# Reshaping a nanobody against BH2963

The target is the BH2963 protein from Halalkalibacterium halodurans.

Target sequence: MLDEVQRNLVQRYIILTLVRQALEKDFNTLQASSLFCQESLHSFLTERMHEVGREIGALQRALRKQKLTIKKEKNDGFFTKYSYYFKGYEGTFSLLNARLKHDALTYMKRHLFKLETKQ

Starting nanobody, numbered sequentially along the chain: EVQLVESGGGLVQAGGSLRLFCAASGFTGSVDWYAWLRQAPGKRREWVAMIDDGGNTVYADSVKDRFTISRDNAKNTVSLQMNSLKPEDTAIYFCAAEIIDRGRVGGVRAHWGQGTQVTVSS

Structure prediction before any mutation:
Amino acid sequence: MLDEVQRNLVQRYIILTLVRQALEKDFNTLQASSLFCQESLHSFLTERMHEVGREIGALQRALRKQKLTIKKEKNDGFFTKYSYYFKGYEGTFSLLNARLKHDALTYMKRHLFKLETKQ
Amino acid sequence: EVQLVESGGGLVQAGGSLRLFCAASGFTGSVDWYAWLRQAPGKRREWVAMIDDGGNTVYADSVKDRFTISRDNAKNTVSLQMNSLKPEDTAIYFCAAEIIDRGRVGGVRAHWGQGTQVTVSS
């Protein structure tokens, strides 16, 4: 049984892991290209990945304090299924992939790139 | 047991409007989010719109500014207002929902039984 605080912690952790994956993909793509501002863009992405990594670490510590474990199970193209373990209880939930993408992009725009986002 | 029942489909001329409804029942608790998906003939199913428990919405690029999703939490219903319809909007439309049962995050109860047919003629 997850309360509202635990649900929010889990969802934020999931979103930030997706943000990290997106940044890692962009970093790898950038390394394979020949851009005029290559070095500056590499430095910019590296700093953003460090910021995300610090927050993920904080969330992992918070999850451990709650004795809460999350595992990604399956993605069917529309939904991603997760399982959680909490004090001997076990449960599952699914999140819409379109919402996960939207929330990850919103986080990046607002908190990493400091861009204005629409309501 | 959770049930989602779609309604409101039909035949409409291009440029017209249609409103779809979906009623969720058979659970104790609340709906976290609703989504509309669609499947056109010979195509894979795609998402269309979603709305969360705070009323925040996300739309597929192909329907943005033409479709509006809304929900009624008291009645556990979600609707999709479709304006400026195009022949390419022709599809079977399905609703889906994520149910929160007394503070637990439950599994997805994506009920898209028969769906509701929308046909847009030129």
């Amino acid at each position: 049984m997850l309360d509202e605080v635990q649900r929010n912690l889990v969802q934020r952790y999931i979103i930030l892991t997706l943000v990290r994956q997106a940044l890692e993909k962009d970093f790898n793509t950038l390394q394979a290209s020949s851009l005029f501002c290559q070095e500056s863009l590499h430095s910019f992405l590296t700093e953003r990945m460090h910021e995300v990594g610090r927050e993920i670490g904080a969330l992992q510590r918070a999850l451990r304090k709650q004795k809460l474990t999350i595992k990604k199970e399956k993605n069917d193209g529309f939904f991603t299924k997760y399982s959680y373990y909490f004090k001997g209880y076990e449960g599952t939930f699914s999140l819409l992939n379109a919402r996960l993408k939207h929330d990850a992009l919103t986080y990046m725009k607002r908190h990493l790139f400091k861009l204005e986002t629409k309501q | 047991e959770v049930q989602l029942v779609e309604s409101g489909g039909g035949l409409v001329q291009a440029g017209g409007s249609l409103r779809l409804f979906c009623a969720a029942s058979g659970f104790t608790g609340s709906v976290d989010w609703y989504a509309w998906l669609r499947q056109a003939p010979g195509k894979r199913r795609e998402w269309v719109a979603m709305i969360d428990d705070g009323g925040n919405t996300v739309y597929a690029d192909s329907v943005k500014d033409r479709f509006t999703i809304s929900r009624d939490n008291a009645k556990n219903t979600v609707s999709l207002q479709m304006n400026s319809l195009k022949p390419e909007d022709t599809a079977i439309y399905f609703c889906a929902a994520e149910i929160i049962d007394r503070g637990r995050v439950g599994g997805v109860r994506a009920h898209w039984g028969q769906g509701t047919q929308v046909t847009v003629s030129s």

All structures and binding effects described here are computed, not measured.

## CDR3 and the target's strands

What do D32Y, G54R, I100E and V108S do together?

Result: The design is expected to be a stronger binder and becomes the parent sequence. In CDR3, Val108 only grazes target Ser94, whereas Ser108, in a shifted pose, pairs backbone to backbone with target Thr92 and Ser94, hydrogen-bonds to the Ser94 backbone and rests against Phe93. In CDR1, Tyr32 trades a salt bridge for packing against target Arg7. Binder positions 54 and 100 have no lasting partner. The strand pairing is a plausible cause, but no substitution is isolated.

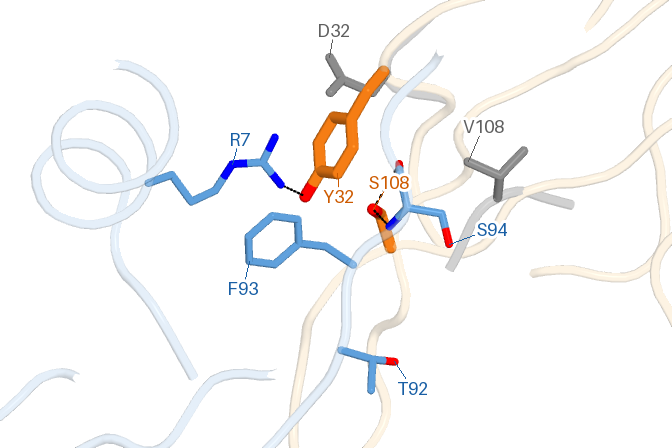
V108S and D32Y near target Arg7, Thr92, Phe93 and Ser94, with the old binder laid onto the new pose, old side chains gray, new ones orange and target residues blue. Only one of the repeated predictions is pictured each time, with dashes for its possible hydrogen bonds; the text goes by what most predictions agree on, which may be fewer bonds.

How does A96L, at the base of CDR3, fare?

Result: It is expected to hurt and is dropped. Leucine meets target Phe79, as alanine does, but the pose moves and binder Val105 loses its backbone hydrogen bond to target Tyr84. Leucine may be too bulky here, even though binder Trp33 and Asp52 gain contacts.

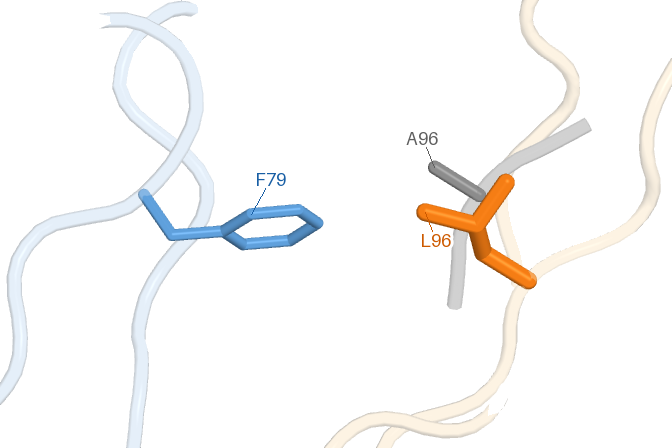
A96L beside target Phe79.

What happens with V105Y, G107V and S108Y?

Result: The predicted effect is negative, so the parent sequence stays. The nanobody shifts, with its Tyr105 against target Tyr84 and Gly91 and its Val107 against target Arg7 and Phe93. Both positions lose backbone hydrogen bonds to Tyr84, and binder Tyr108 no longer pairs with the target strand. Added bulk seems a poor exchange for those bonds.

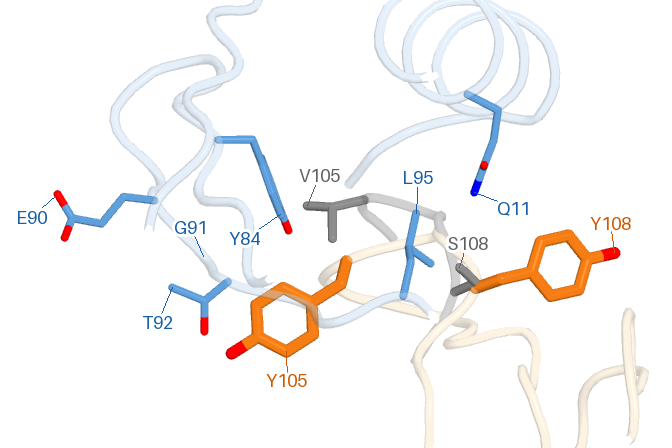
V105Y and S108Y near target Tyr84, Glu90, Gly91 and Thr92, with the old binder laid onto the new pose.

What about Y32L, G103R, V105P and S108A?

Result: This design is less likely to bind, by the model, and is set aside. It cannot be placed reliably, so its contacts are unknown. Proline restricts the backbone and alanine lacks serine's hydroxyl, either of which might disturb CDR3 along the target's strands, but all four substitutions remain suspects.

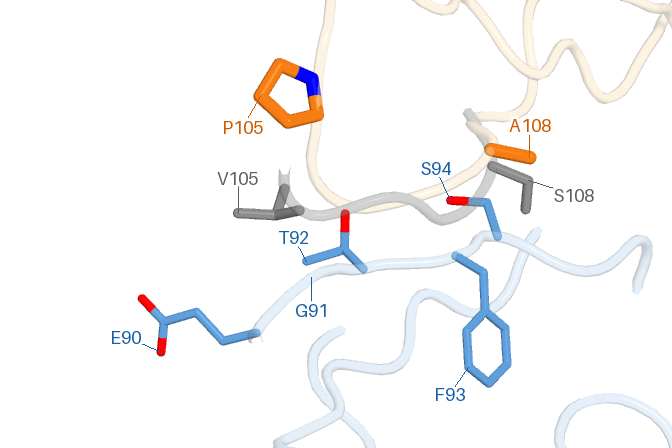
V105P and S108A near target Glu90 through Ser94, with the variant laid onto the parent's pose.

## The base and tip of CDR3

How do E98N, R109H and A110L affect the design?

Result: Predicted binding is about the same, and the parent sequence is kept. Binder Glu98 lies against target Leu95 and Leu96, hydrogen-bonds to the Leu96 backbone and forms a salt bridge with Arg99. In a shifted pose, Asn98 instead bonds to the backbone of target Ser94. Binder Leu110 keeps alanine's contact with target Phe79, while the new His109 only brushes target Thr92.

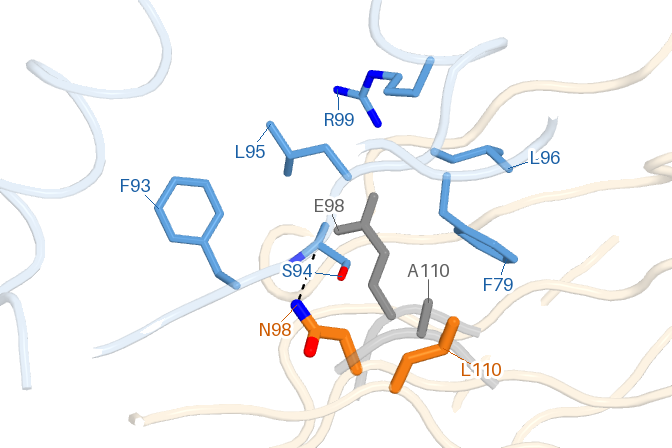
E98N and A110L near target Phe79, Ser94, Leu96 and Arg99.

What does E98N do alone?

Result: It is expected to hurt and is not kept. Binder Asn98 again swaps glutamate's packing and salt bridge for a hydrogen bond to the backbone of target Ser94. The comparison suggests that R109H, A110L or both offset this cost in the previous design.

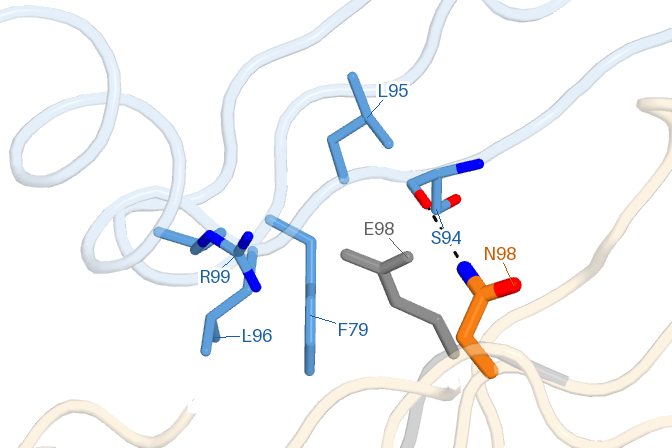
E98N near target Ser94, Leu95, Leu96 and Arg99.

What is the effect of G103D, at the tip of CDR3?

Result: The design is expected to be a weaker binder and is discarded. Binder Gly103 scarcely reaches target Met1, and aspartate finds no steady partner. Further along the loop, Val105 loses contact with target Glu90 and Gly91, and binder Gly107 loses its backbone hydrogen bond to target Tyr84. The effect may be indirect, through the loop's shape.

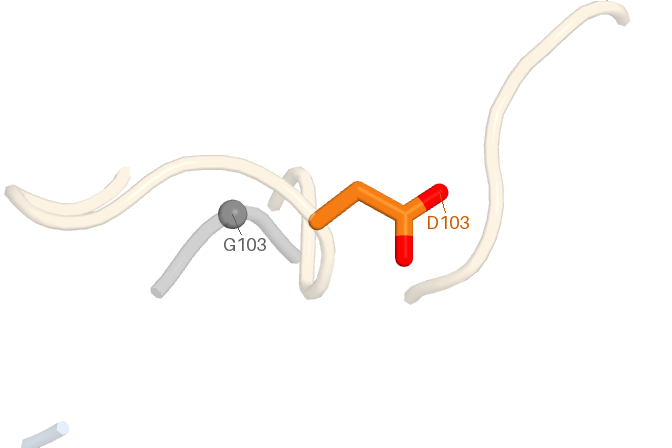
G103D, with no target residue close enough to draw.

How does G106W fare?

Result: The predicted effect is negative, and glycine stays. Binder Gly106 makes a backbone hydrogen bond to target Tyr84, while the tryptophan design has no trustworthy pose. A large ring may not fit where the loop runs so close to the target.

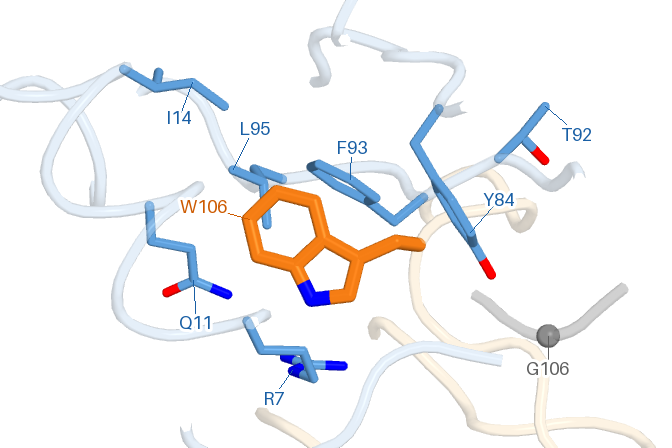
G106W near target Arg7, Tyr84, Thr92 and Phe93, with the variant laid onto the parent's pose.

What does E98Y do?

Result: The design is far less likely to bind, by the model, and is dropped. No dependable pose emerges. Tyrosine removes the charge that pairs with target Arg99, and its rigid ring may crowd target Leu95 and Leu96.

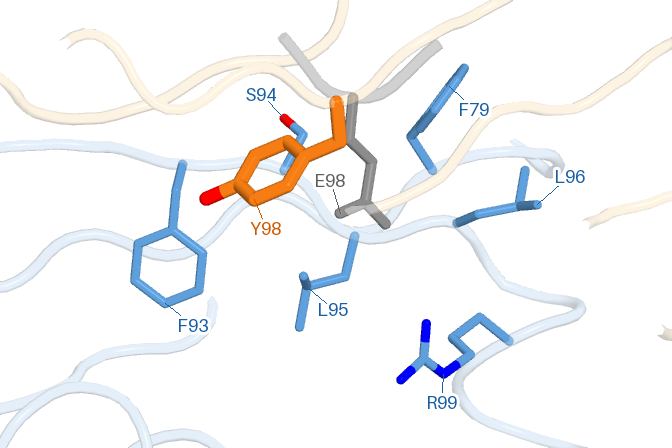
E98Y near target Phe79, Leu95, Leu96 and Arg99.

## Around target Phe79 and the Thr92–Leu96 strand

What comes of combining A35I, A96V, V105M and A110F?

Result: The design is expected to be a much weaker binder, and the parent sequence stands. In the parent, binder Ala35 touches target Leu96, and binder Ala96 and Ala110 touch target Phe79. Enlarging all three along with Val105 may overfill the interface, though without a reliable pose this is only an inference.

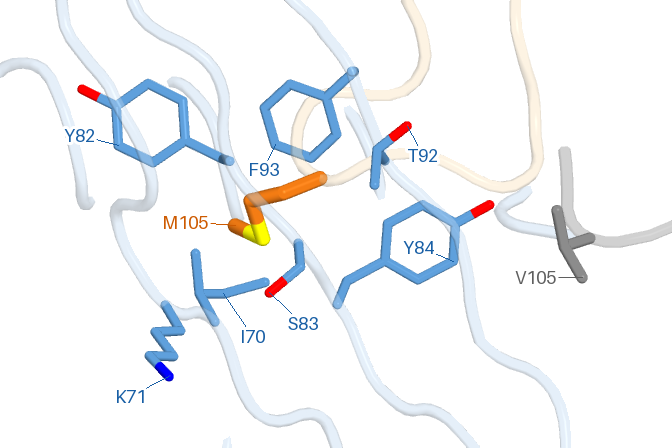
V105M near target Tyr82, Tyr84, Thr92 and Phe93, with the variant laid onto the parent's pose.

How about A96L, G106F and S108V?

Result: Together they are expected to hurt, and none is kept. Binder Leu96 still meets target Phe79. As the pose moves, binder Phe106 settles against target Arg7, Val10 and Phe93, giving up glycine's backbone bond to Tyr84, and binder Val108 loses the strand pairing. Again, new hydrophobic contact does not appear to repay lost backbone bonds.

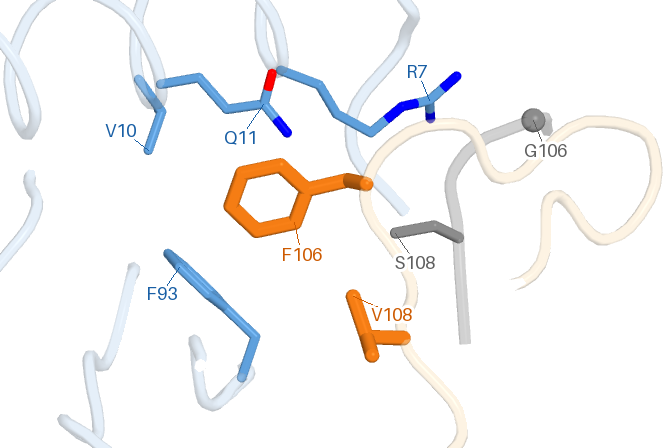
G106F and S108V near target Arg7, Val10, Gln11 and Phe93, with the old binder laid onto the new pose.

What happens when E98D shortens the acidic side chain?

Result: The predicted effect is negative, so glutamate remains. The design's placement is too uncertain to read contacts from. Because the charge is unchanged, glutamate's reach toward target Leu96 and Arg99 may be what matters in this parent sequence.

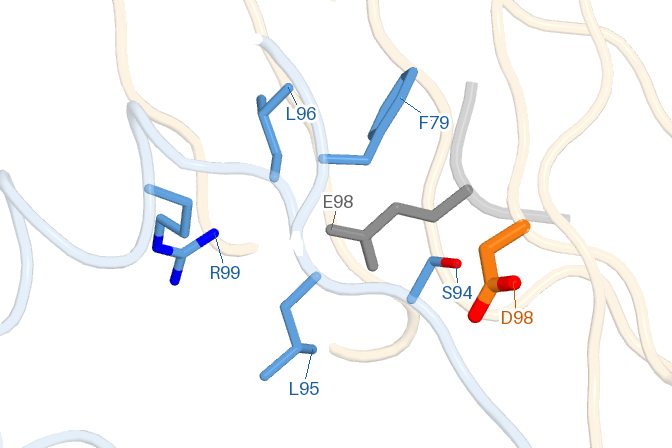
E98D near target Ser94, Leu95, Leu96 and Arg99.

What difference does S108T make?

Result: The design is less likely to bind, by the model, and serine stays. Binder Thr108 keeps a hydroxyl but only skims target Thr92, Phe93 and Ser94, without serine's backbone pairing. Binder Val105 also lets go of target Tyr84, Glu90 and Gly91. Threonine branches next to the backbone, as valine does, and that branch may hold the loop off the strand.

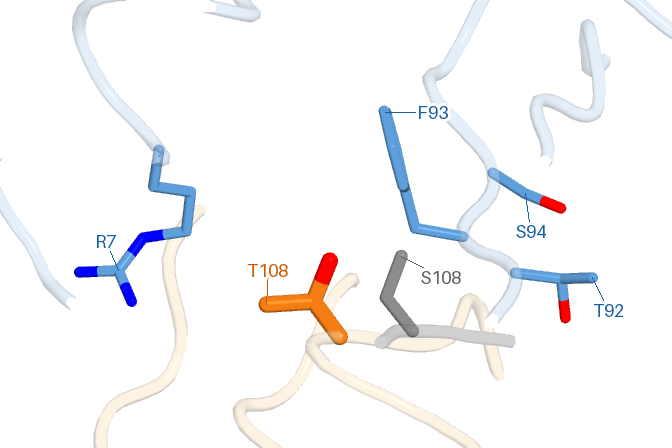
S108T near target Arg7, Thr92, Phe93 and Ser94.

What does A96V do by itself?

Result: The predicted effect is neutral, and alanine is retained. Valine keeps the contact with target Phe79 in a shifted pose. The surrounding contacts change much as they do with leucine, so they do not explain the different outcomes. The smaller valine may simply be easier to accommodate.

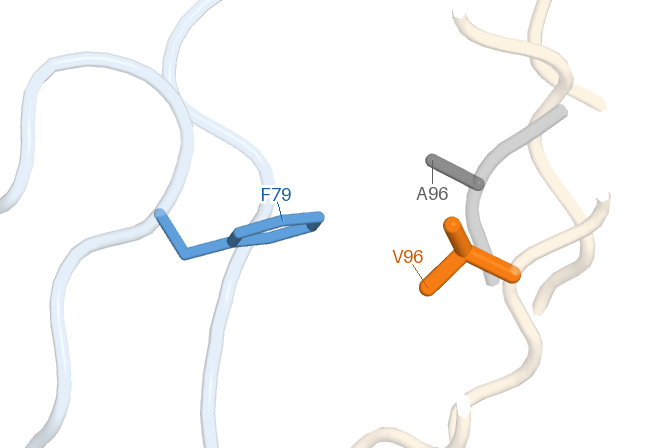
A96V beside target Phe79.

How do A35L, E98L, R104Y and S108L fare together?

Result: They are expected to hurt greatly and are discarded. No credible pose is found. The design replaces binder Glu98 and Ser108, which both make polar bonds to the target, and enlarges binder Ala35 beside target Leu96. Any of these might contribute, as might R104Y.

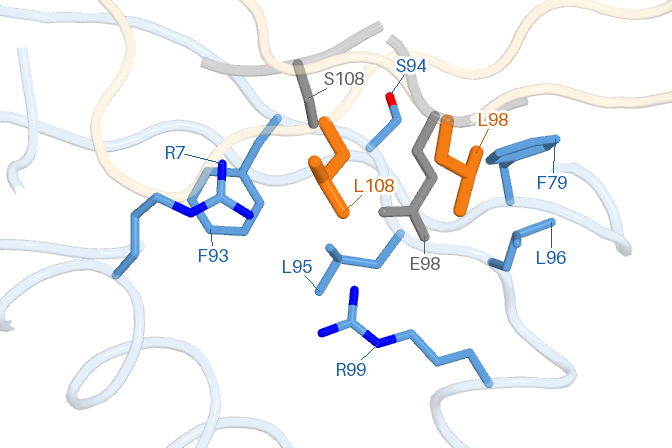
S108L and E98L near target Phe93, Ser94, Leu96 and Arg99, with the variant laid onto the parent's pose.

What about E98L with G103R, R109K and A110L?

Result: The design is about as likely to bind, by the model, and the parent sequence is unchanged. The pose shifts, with binder Leu98 against target Ser94 and binder Leu110 against target Phe79, while the new Arg103 and Lys109 make no lasting contact. Binder Asp52 takes over the salt bridge to target Arg99, and binder Trp33 engages target Phe79 and Ser94, which may compensate for losing Glu98.

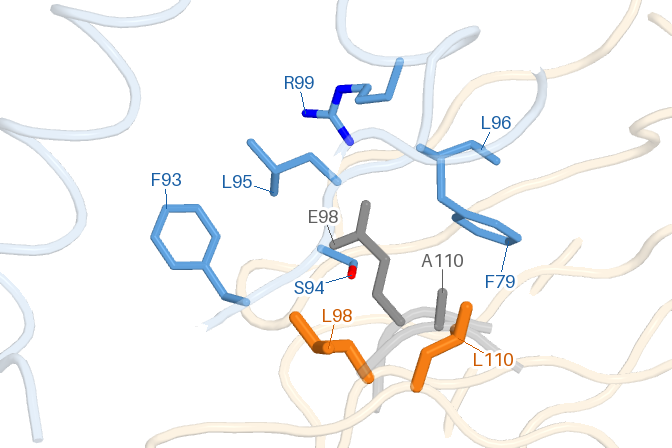
E98L and A110L near target Phe79, Ser94, Leu96 and Arg99.

## CDR2 and the helix carrying target Arg99

What does V58L do in CDR2?

Result: It is expected to help, and this design becomes the parent sequence. Binder Val58 touches only target His102, while the longer leucine also reaches Arg99, probably covering the helix more fully. Binder Asp52 gains a salt bridge to that arginine, and binder Trp33 leaves it for target Phe79 and the Ser94 backbone. CDR3 gives up some packing against target Gly91 and Phe93.

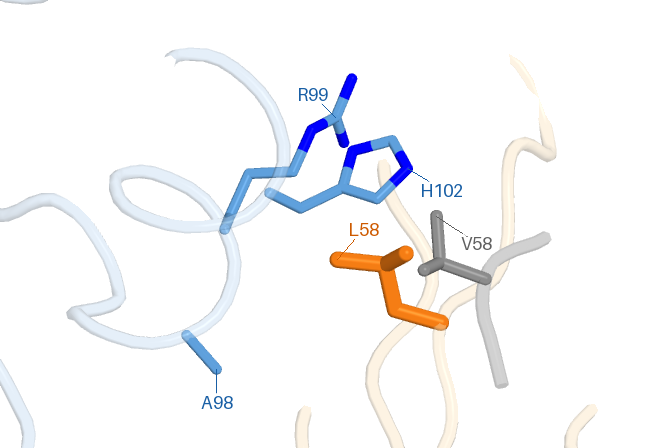
V58L near target Ala98, Arg99 and His102.

What happens on adding S30I, N56S and E98D?

Result: The design is expected to be a stronger binder, and all three substitutions are kept. Binder Asn56 hardly meets target Arg99, whereas Ser56 hydrogen-bonds to it through both backbone and side chain. Binder Leu58 extends to target Ala98, although binder Asp52 loses its salt bridge and Gly107 its bond to target Tyr84. The new Ile30 makes no steady contact.

Binder Asp98 only grazes target Phe93 and Ser94. In this parent, however, Glu98 already contacts target Ser94 instead of Arg99, so shortening it may cost less than before. N56S is a plausible source of the gain, but it is not tested alone.

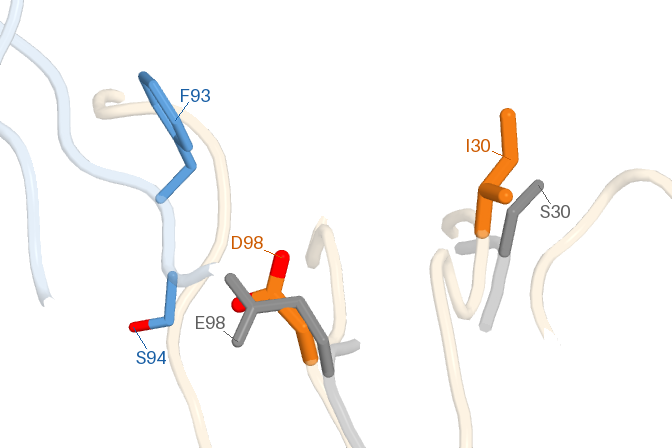
E98D and S30I, with target Phe93 and Ser94.

## The whole interface

The best design carries S30I, D32Y, G54R, N56S, V58L, E98D, I100E and V108S. It is expected to be a much stronger binder than the starting nanobody, with moderate confidence in its modelled interface.

Final sequence: EVQLVESGGGLVQAGGSLRLFCAASGFTGIVYWYAWLRQAPGKRREWVAMIDDRGSTLYADSVKDRFTISRDNAKNTVSLQMNSLKPEDTAIYFCAADIEDRGRVGGSRAHWGQGTQVTVSS

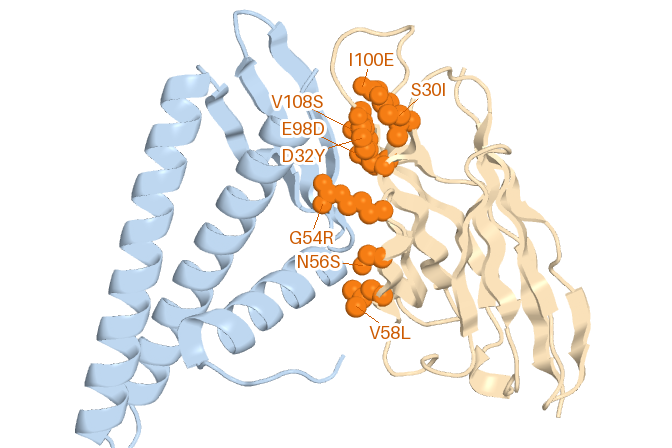
The final complex, with the target pale blue, the binder pale orange and side chains that differ from the start as orange spheres.

What does this target want from a binder?

The predictions favor a CDR3 that lays its backbone along the target's strand, with binder Gly106 and Ser108 pairing with target Thr92. Small residues suit this stretch: even threonine at 108 is expected to hurt.

At the target helix bearing Ala98, Arg99 and His102, they favor leucine at binder position 58, the only gain traced to a single substitution, and probably a small hydrogen-bonding residue at 56. Binder Trp47 and Met50 add packing nearby.

Target Phe78 and Phe79 are covered by a largely hydrophobic patch of binder Trp33, Leu37, Arg45 and Trp112. At the target's first helix, binder Tyr32 and Asp53 meet target Arg7, while binder Arg54 forms a salt bridge with target Glu4 and a hydrogen bond with Asn8.

The predictions disfavor aromatic residues at binder positions 98, 106 and 108, leucine at 96, aspartate at 103, and enlarging several interface alanines at once. Other choices at binder position 98 depend on the surrounding sequence, so they are best judged afresh whenever the parent changes.